The target is a bacterial DUF6194 domain-containing protein.

Target sequence: MDQEAIIQYITDTFAGVDVLRPSDGPGAGDTFIYYDPDGDLDRTRELPFATIVTKNHTGFDESSRLDRPGVFRLNIGVRRDTFRALFGDPPSGADAPSTDYDYAALDRLMPHPIYASQWWVCLLNPSPETFEAVKPLLADAYDRVATRHARTQARRDE

Starting minibinder sequence: MTIKELVELYKKTIRDLVYAGVSDEDLAFYVFILFAGVAKNGVQFDDFFDALFNDPDNGFFDEARQ

This is the structural model for those sequences.
Amino acid sequence: MDQEAIIQYITDTFAGVDVLRPSDGPGAGDTFIYYDPDGDLDRTRELPFATIVTKNHTGFDESSRLDRPGVFRLNIGVRRDTFRALFGDPPSGADAPSTDYDYAALDRLMPHPIYASQWWVCLLNPSPETFEAVKPLLADAYDRVATRHARTQARRDE
Amino acid sequence: MTIKELVELYKKTIRDLVYAGVSDEDLAFYVFILFAGVAKNGVQFDDFFDALFNDPDNGFFDEARQ
Repeated sequence: MDQEAIIQYITDTFAGVDVLRPSDGPGAGDTFIYYDPDGDLDRTRELPFATIVTKNHTGFDESSRLDRPGVFRLNIGVRRDTFRALFGDPPSGADAPSTDYDYAALDRLMPHPIYASQWWVCLLNPSPETFEAVKPLLADAYDRVATRHARTQARRDE
Repeated sequence: MTIKELVELYKKTIRDLVYAGVSDEDLAFYVFILFAGVAKNGVQFDDFFDALFNDPDNGFFDEARQ
């Protein structure tokens, strides 16, 4: 699967998805995938439920060696129970990514090197076969943010 | 840092970035970086967002972005 095929799958499958692909600045070349069914999302108050990153960010995100040509990492913010079923609990208070994983390995689902404590998972350059296993994780992340959006709307209407 | 202190720092940082002319597209990236700090303080993203949503100064970000 290339980046375009992944983005197209997400936009074809899930309603209310908004895709941000900066052309310049610090996020240039990255993709941020939001739930924004009403077109009024404040990006300072919400995170994307999935991202695609294409480059290292010095001092922050370098574990996946994204400076290799054609390499990208798909990141997915799943529910706690989904993460725990896959990987158990991440180490608490760690200053560095777990050493149990090669974060530069392609086509392998793993905890996110930075945000595992936030129930994020990732994989680099998924094969079509591995992406079939990823589809339920994308649905889980989408349902998580859609449920949160509905709860937030209910509180505003009170 | 407490969740309340993190919310105040976050609001200040977003205001400073907006006043420095950082575009809405560039803010998406900076927000993601700022949340590494939330995670390092042992705070779950959803708990932080709940605190931010319930903050009495809900219009702060709208004013900063005008």

All structures and outcomes described here are computed predictions that have not been checked by measurement.

## Mutant 1: positions 26 and 31

For the binder variant with Asp26→Thr and Val31→Leu, predicted affinity declines. Thr26 still touches target Pro26 and removes a negative charge near target Asp24, while Leu31 meets target Thr44 as valine did. Farther away, binder Asp50 loses its salt bridge to target Arg155. The local contacts do not explain the decline, and the starting sequence remains the working design.

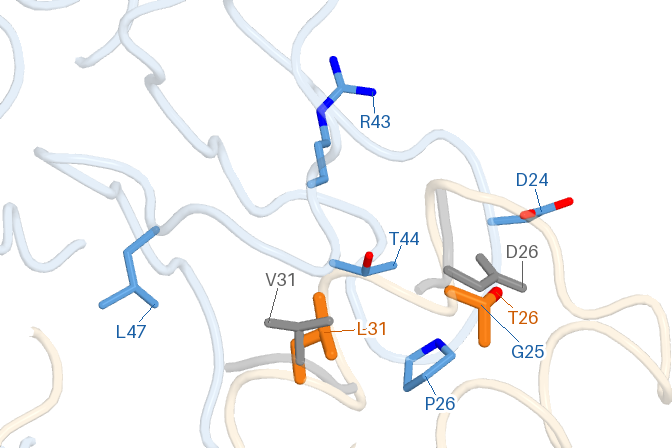
Asp26→Thr and Val31→Leu, with old side chains in gray, new ones in orange, and target residues including Asp24, Pro26 and Thr44 in blue. The close-ups each come from a single predicted structure, whose polar contacts are dashed; the discussion ignores those that don't recur across predictions.

## Mutant 2: positions 25 and 29

If the binder acquires Glu25→Trp and Phe29→His, the complex is expected to be less stable. In the working design, Glu25 touches target Leu20, and Phe29 lies against target Pro26, Gly27, Phe32 and His57. Polar histidine may suit that patch less well, but the mutant cannot be placed reliably, so its contacts are unknown. Neither mutation is kept.

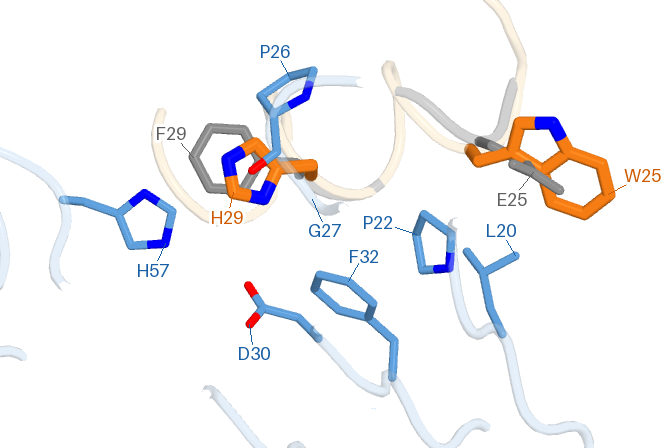
Glu25→Trp and Phe29→His with target Leu20, Pro26, Phe32 and His57.

## Mutant 3: position 53

Per the model, Phe53→Asn probably boosts affinity for the target. The phenylalanine in helix 3 rested against target Thr152, Arg155 and Arg156, whereas asparagine hydrogen-bonds to both the backbone and side chain of target Arg45. A small amide appears to suit these polar surroundings better than an aromatic ring. Asn53 enters the working design.

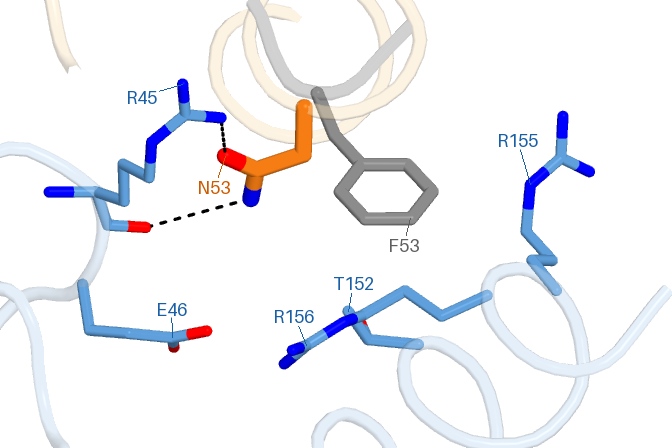
Phe53→Asn with target Arg45, Thr152, Arg155 and Arg156.

## Mutant 4: positions 29 and 49

With Phe29→Leu and Phe49→Tyr, computed affinity falls. Leu29 keeps target Pro26 and His57 but no longer reaches Gly27. Tyr49 hydrogen-bonds to target Glu46 and trades contact with target Leu47 for Arg148, while binder Asn53 loses its bond to the target Arg45 side chain. Lost packing at either position could outweigh the new hydrogen bond, and both mutations are dropped.

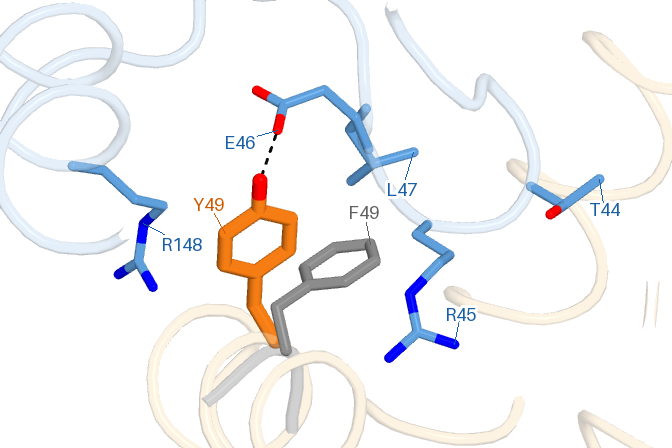
Phe49→Tyr with target Arg45, Glu46, Leu47 and Arg148.

## Mutant 5: positions 29 and 46

Should the binder take on Phe29→Asp and Asp46→Tyr, the complex is predicted to be far less stable. Asp29 hydrogen-bonds to the backbone of target Gly27 but leaves target His57. Tyr46 lies against target Leu47, Arg144 and Arg148, without aspartate's salt bridges to those arginines. Losing both an aromatic contact and charge pairing plausibly explains the large drop. The working design is unchanged.

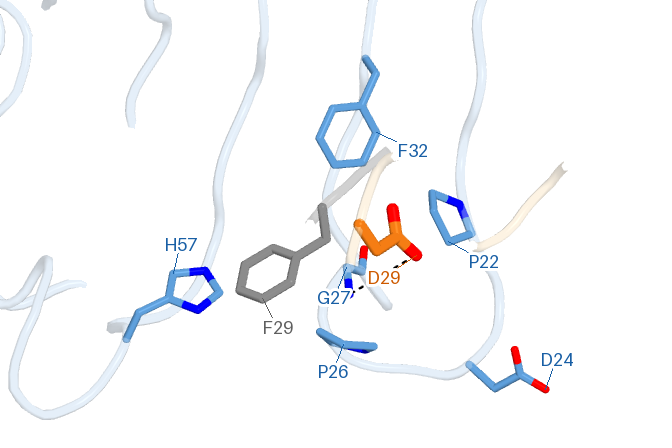
Phe29→Asp with target Pro22, Pro26, Gly27 and His57.

## Mutant 6: positions 32 and 49

The model suggests that Phe32→Val with Phe49→Arg lowers affinity. Binder Phe32 fills a pocket formed by target Phe32, Leu47, Pro48, Thr51, Tyr115 and Trp120, of which valine reaches only Phe32 and Tyr115. Arg49 forms a salt bridge with target Glu46, but leaves target Leu47 and approaches the like charge of target Arg148. Either mutation could be responsible, and neither is retained.

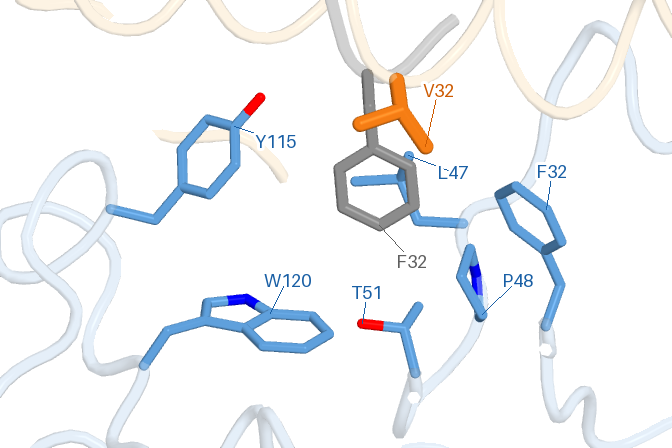
Binder Phe32→Val with target Phe32, Leu47, Tyr115 and Trp120.

## Mutant 7: positions 28 and 44

For the Ala28→Met and Gln44→Tyr mutant, predicted affinity declines sharply. Met28 touches target Leu20 and Arg43 in place of target Phe32. In the binder's loop, Tyr44 still meets target Trp119 but lacks glutamine's hydrogen bonds to it and to the target Ser117 backbone. Binder Phe32 also loses packing against target Leu47 and Tyr115, suggesting that the disturbance spreads. The pair is set aside.

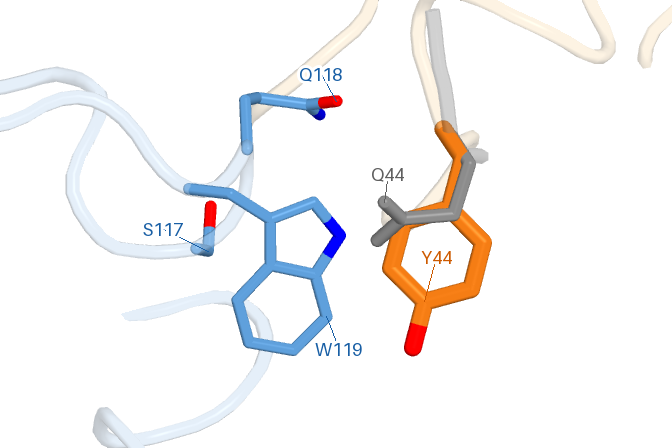
Gln44→Tyr with target Ser117, Gln118 and Trp119.

## Mutant 8: positions 40 and 46

Given Lys40→Asn and Asp46→Trp, the modelled complex is less stable. Lys40 only grazed target Asp95, whereas asparagine hydrogen-bonds to it and to the target Ala94 backbone. Trp46 spreads over target Leu47, Arg144, Val145 and Arg148 but forfeits the salt bridges. As with tyrosine, added bulk seems a poor substitute for charge, although neither mutant isolates position 46. Both mutations are discarded.

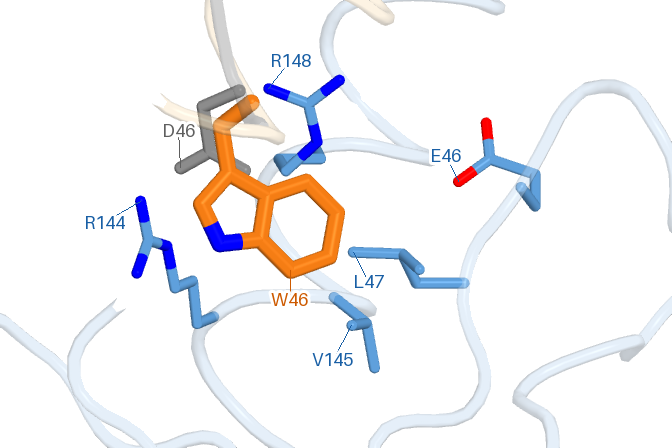
Asp46→Trp with target Leu47, Arg144, Val145 and Arg148.

## Mutant 9: positions 26 and 27

According to the model, Asp26→Glu with Leu27→Phe probably weakens binding. Aspartate rested on target Pro26, while the longer glutamate only brushes it and target Gly25. Phe27 makes fuller contact with target Thr44 than leucine did, but binder Ala36 loses its packing against target Tyr115. Helix 2 may sit less comfortably as a result, and the working design stays as it is.

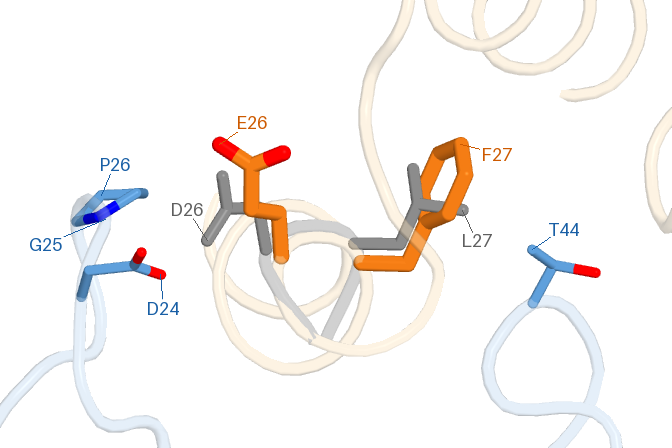
Asp26→Glu and Leu27→Phe with target Asp24, Gly25, Pro26 and Thr44.

## Mutant 10: positions 60 and 61

With Phe60→Trp and Phe61→Leu in the binder's helix 4, predicted affinity improves. Position 60 had no consistent contact, and tryptophan now lightly touches target Thr44 and Arg45. Position 61 shifts from target Arg45 to Thr44. The pair may fit this target loop better, though such modest changes do not clearly explain the gain. Both join the working design.

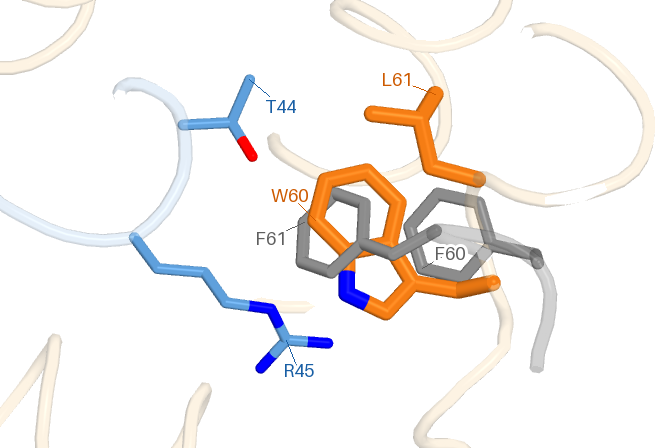
Binder Phe60→Trp and Phe61→Leu with target Thr44 and Arg45.

## Mutant 11: positions 32 and 65

Assuming the binder acquires Phe32→Val and Arg65→Gln, the complex is expected to lose stability. Val32 keeps the backbone hydrogen bond to target Tyr115 but gives up packing against target Leu47, Pro48, Tyr115 and Trp120. Neutral Gln65 loses the salt bridge to target Asp42. Valine again accompanies a decline, but its share cannot be separated from its partner's. Neither is carried forward.

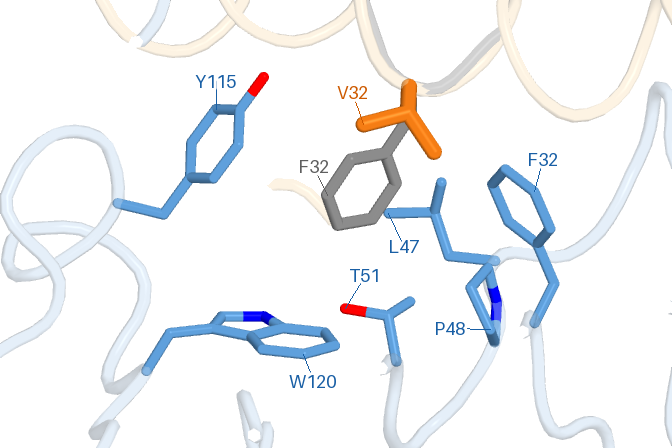
Binder Phe32→Val with target Leu47, Pro48, Tyr115 and Trp120.

## Mutant 12: position 45

Per the model, Phe45→Ala probably raises affinity. At the start of helix 3, alanine sheds the ring's contacts with target Leu47, Tyr115 and Gln118 but keeps the backbone hydrogen bond to Gln118. Binder Phe35 now reaches target Tyr115 and Gln118, which suggests that the ring at 45 was crowding the site. The working design takes Ala45.

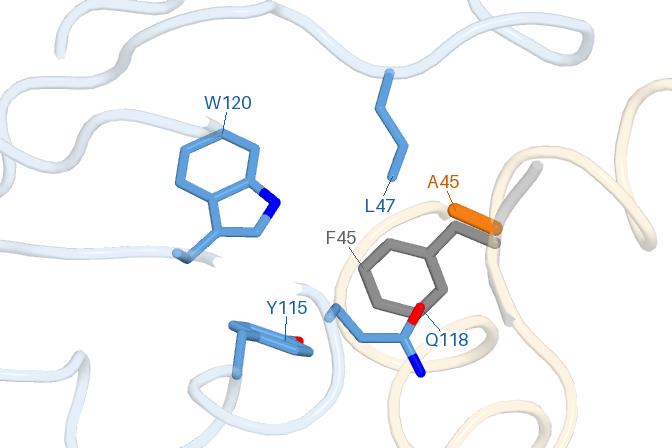
Phe45→Ala with target Leu47, Tyr115, Gln118 and Trp120.

## Mutant 13: positions 28 and 35

For the Ala28→Pro and Phe35→Met mutant, computed affinity rises. Pro28 keeps alanine's contact with target Phe32 and adds target Leu20, Tyr34 and Arg43, while binder Glu25 gains hydrogen bonds to target Ser23. Met35 holds target Leu47 but releases Tyr115 and Gln118. Proline is often tolerated near the start of a helix and may fit snugly here, though the credit belongs to the pair. Both are kept.

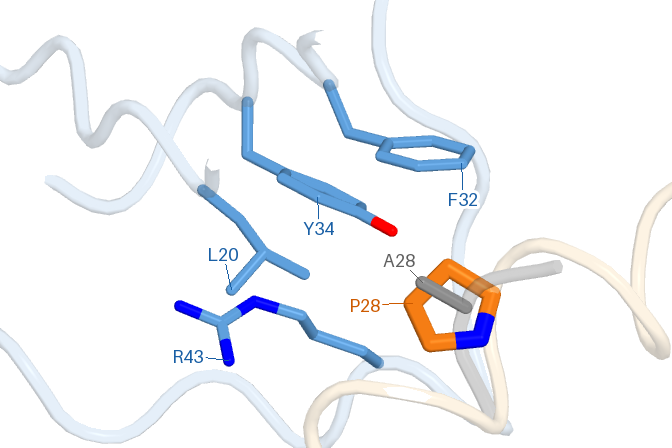
Ala28→Pro with target Leu20, Phe32, Tyr34 and Arg43.

## Mutant 14: positions 32 and 33

If the binder takes on Phe32→Met and Ile33→Leu, the complex is predicted to be about as stable as before. Met32 touches less of the pocket but retains target Pro48 and Tyr115, including the backbone hydrogen bond. Leu33 meets target Phe60 as isoleucine did. These hydrophobic substitutes appear adequate, but the working design keeps Phe32 and Ile33.

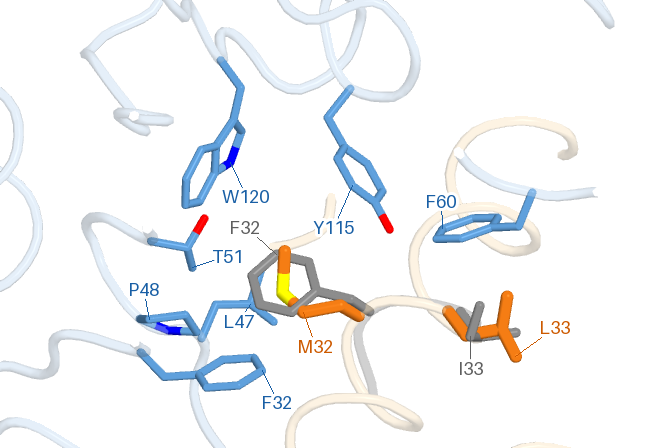
Binder Phe32→Met and Ile33→Leu with target Pro48, Phe60 and Tyr115.

## Mutant 15: position 25

The model indicates that Glu25→Leu probably leaves affinity unchanged. Glutamate touched target Pro22 and hydrogen-bonded to target Ser23, but sat near the like charge of target Asp24. Leucine rests on target Leu20 instead. The losses and gains may cancel, or the position may simply contribute little. Glu25 stays.

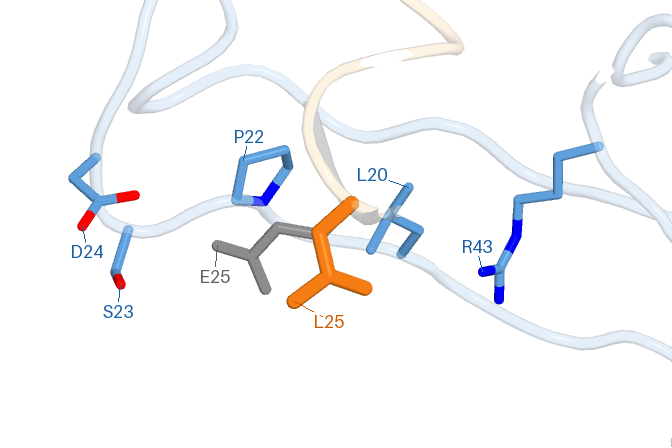
Glu25→Leu with target Leu20, Pro22, Ser23 and Asp24.

## Mutant 16: position 33

For the Ile33→Ser mutant, predicted affinity holds steady. Serine is smaller and polar yet still contacts target Phe60, and nearby binder Phe29 regains contact with target Gly27. Together with the leucine result, this suggests that position 33 is undemanding. The working design retains isoleucine.

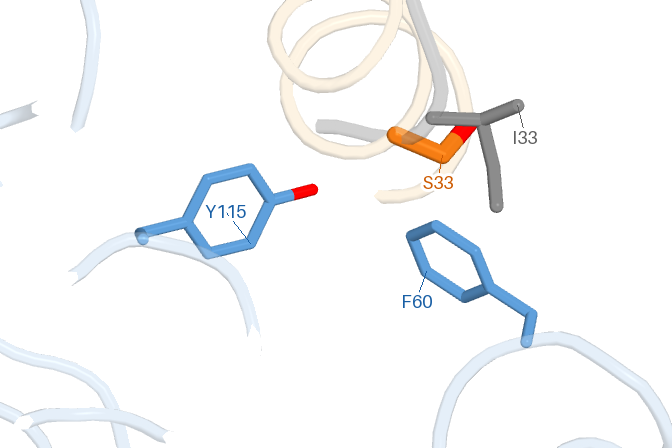
Ile33→Ser with target Phe60 and Tyr115.

## Mutant 17: position 32

With Phe32→Leu in the binder, the modelled complex is about equally stable. Leucine keeps contact with target Phe32 and the backbone hydrogen bond to target Tyr115, but loses the other pocket contacts. Valine's contacts were similar, so lost packing alone cannot explain those earlier declines. Valine's lower helix propensity or its partner mutations may be the cause. Leu32 is not adopted.

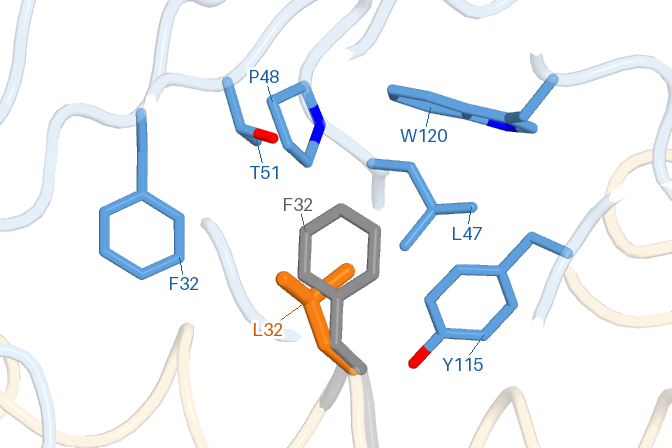
Binder Phe32→Leu with target Phe32, Leu47, Tyr115 and Trp120.

## Mutant 18: positions 25 and 60

Per the model, Glu25→Tyr with Trp60→Tyr probably lowers affinity. Tyr25 exchanges target Pro22 and Ser23 for Leu20. Tyr60 only skims target Thr44 and Arg45, where tryptophan lay against Arg45, and binder Asn53 also loses packing on that arginine. Because leucine made a similar exchange at 25 without cost, position 60 is the likelier cause, though it is not isolated. Neither mutation is kept.

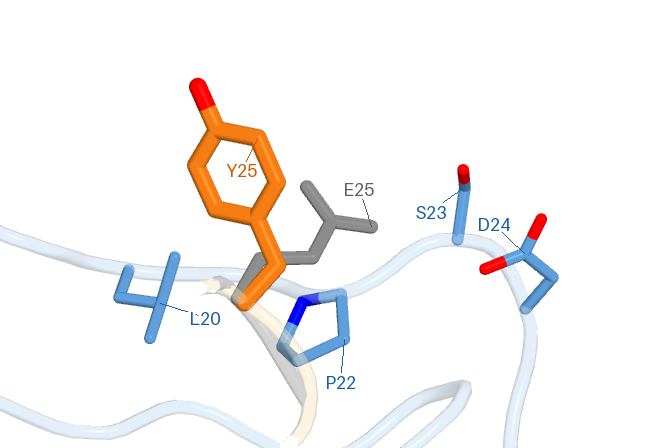
Glu25→Tyr with target Leu20, Pro22, Ser23 and Asp24.

## Mutant 19: positions 25 and 45

For Glu25→Lys with Ala45→Leu, computed affinity stays about level. Lys25 loses the hydrogen bonds to target Ser23 and makes only glancing contact with target Leu20, Pro22 and Asp24. Leu45 keeps the backbone bond to target Gln118 and leans on it and target Leu47, while binder Met35 loses Leu47. These neighbors may be trading the same surface. The working design is unchanged.

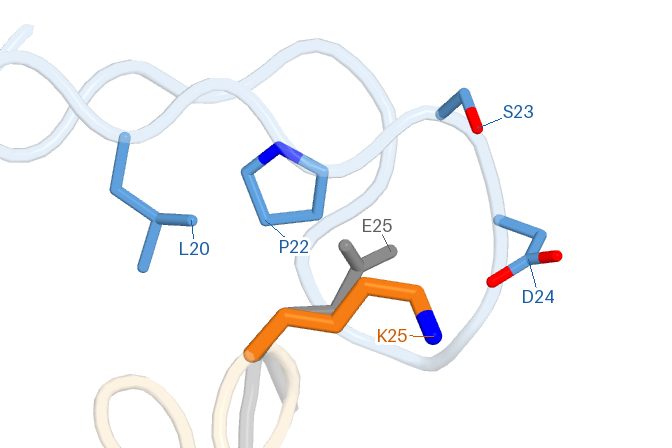
Glu25→Lys with target Leu20, Pro22, Ser23 and Asp24.

## The resulting design

The best design overall is mutant 13, which carries Ala28→Pro, Phe35→Met, Phe45→Ala, Phe53→Asn, Phe60→Trp and Phe61→Leu. It is predicted to bind far better than the start, and its interface is modelled with confidence.

Final sequence: MTIKELVELYKKTIRDLVYAGVSDEDLPFYVFILMAGVAKNGVQADDFFDALNNDPDNGWLDEARQ

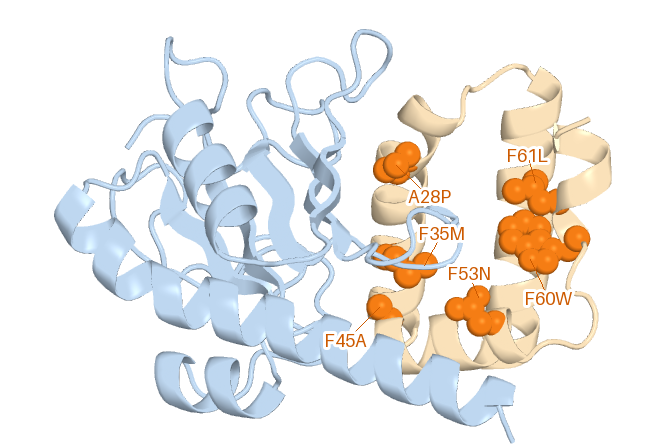
The whole final complex, with the target in pale blue, the binder in pale orange, and side chains that differ from the start as orange spheres.

## What this target wants from a binder

The predictions favor a largely nonpolar face on helix 2. Binder Pro28, introduced with Met35, fits against target Leu20, Phe32, Tyr34 and Arg43, and binder Phe29 covers target Pro26 and His57. Position 32 accepts phenylalanine, leucine or methionine, with its backbone bonded to target Tyr115. Positions 25 and 33 tolerate varied chemistry.

Beyond that helix, the predictions favor specific polar partners: binder Gln44 for target Ser117 and Trp119, binder Asp46 for target Arg144 and Arg148, and binder Arg65 for target Asp42. Binder Phe49, Asn53 and Trp60 gather around target Arg45. Asparagine at 53 and alanine at 45 have the clearest support, since each improves predicted binding alone.

The same evidence argues against phenylalanine at binder positions 45 and 53. More tentatively, because they come from paired mutations, the predictions disfavor histidine, leucine or aspartate at 29, valine at 32, aromatics at 46, tyrosine or arginine at 49, and methionine at 28 combined with tyrosine at 44.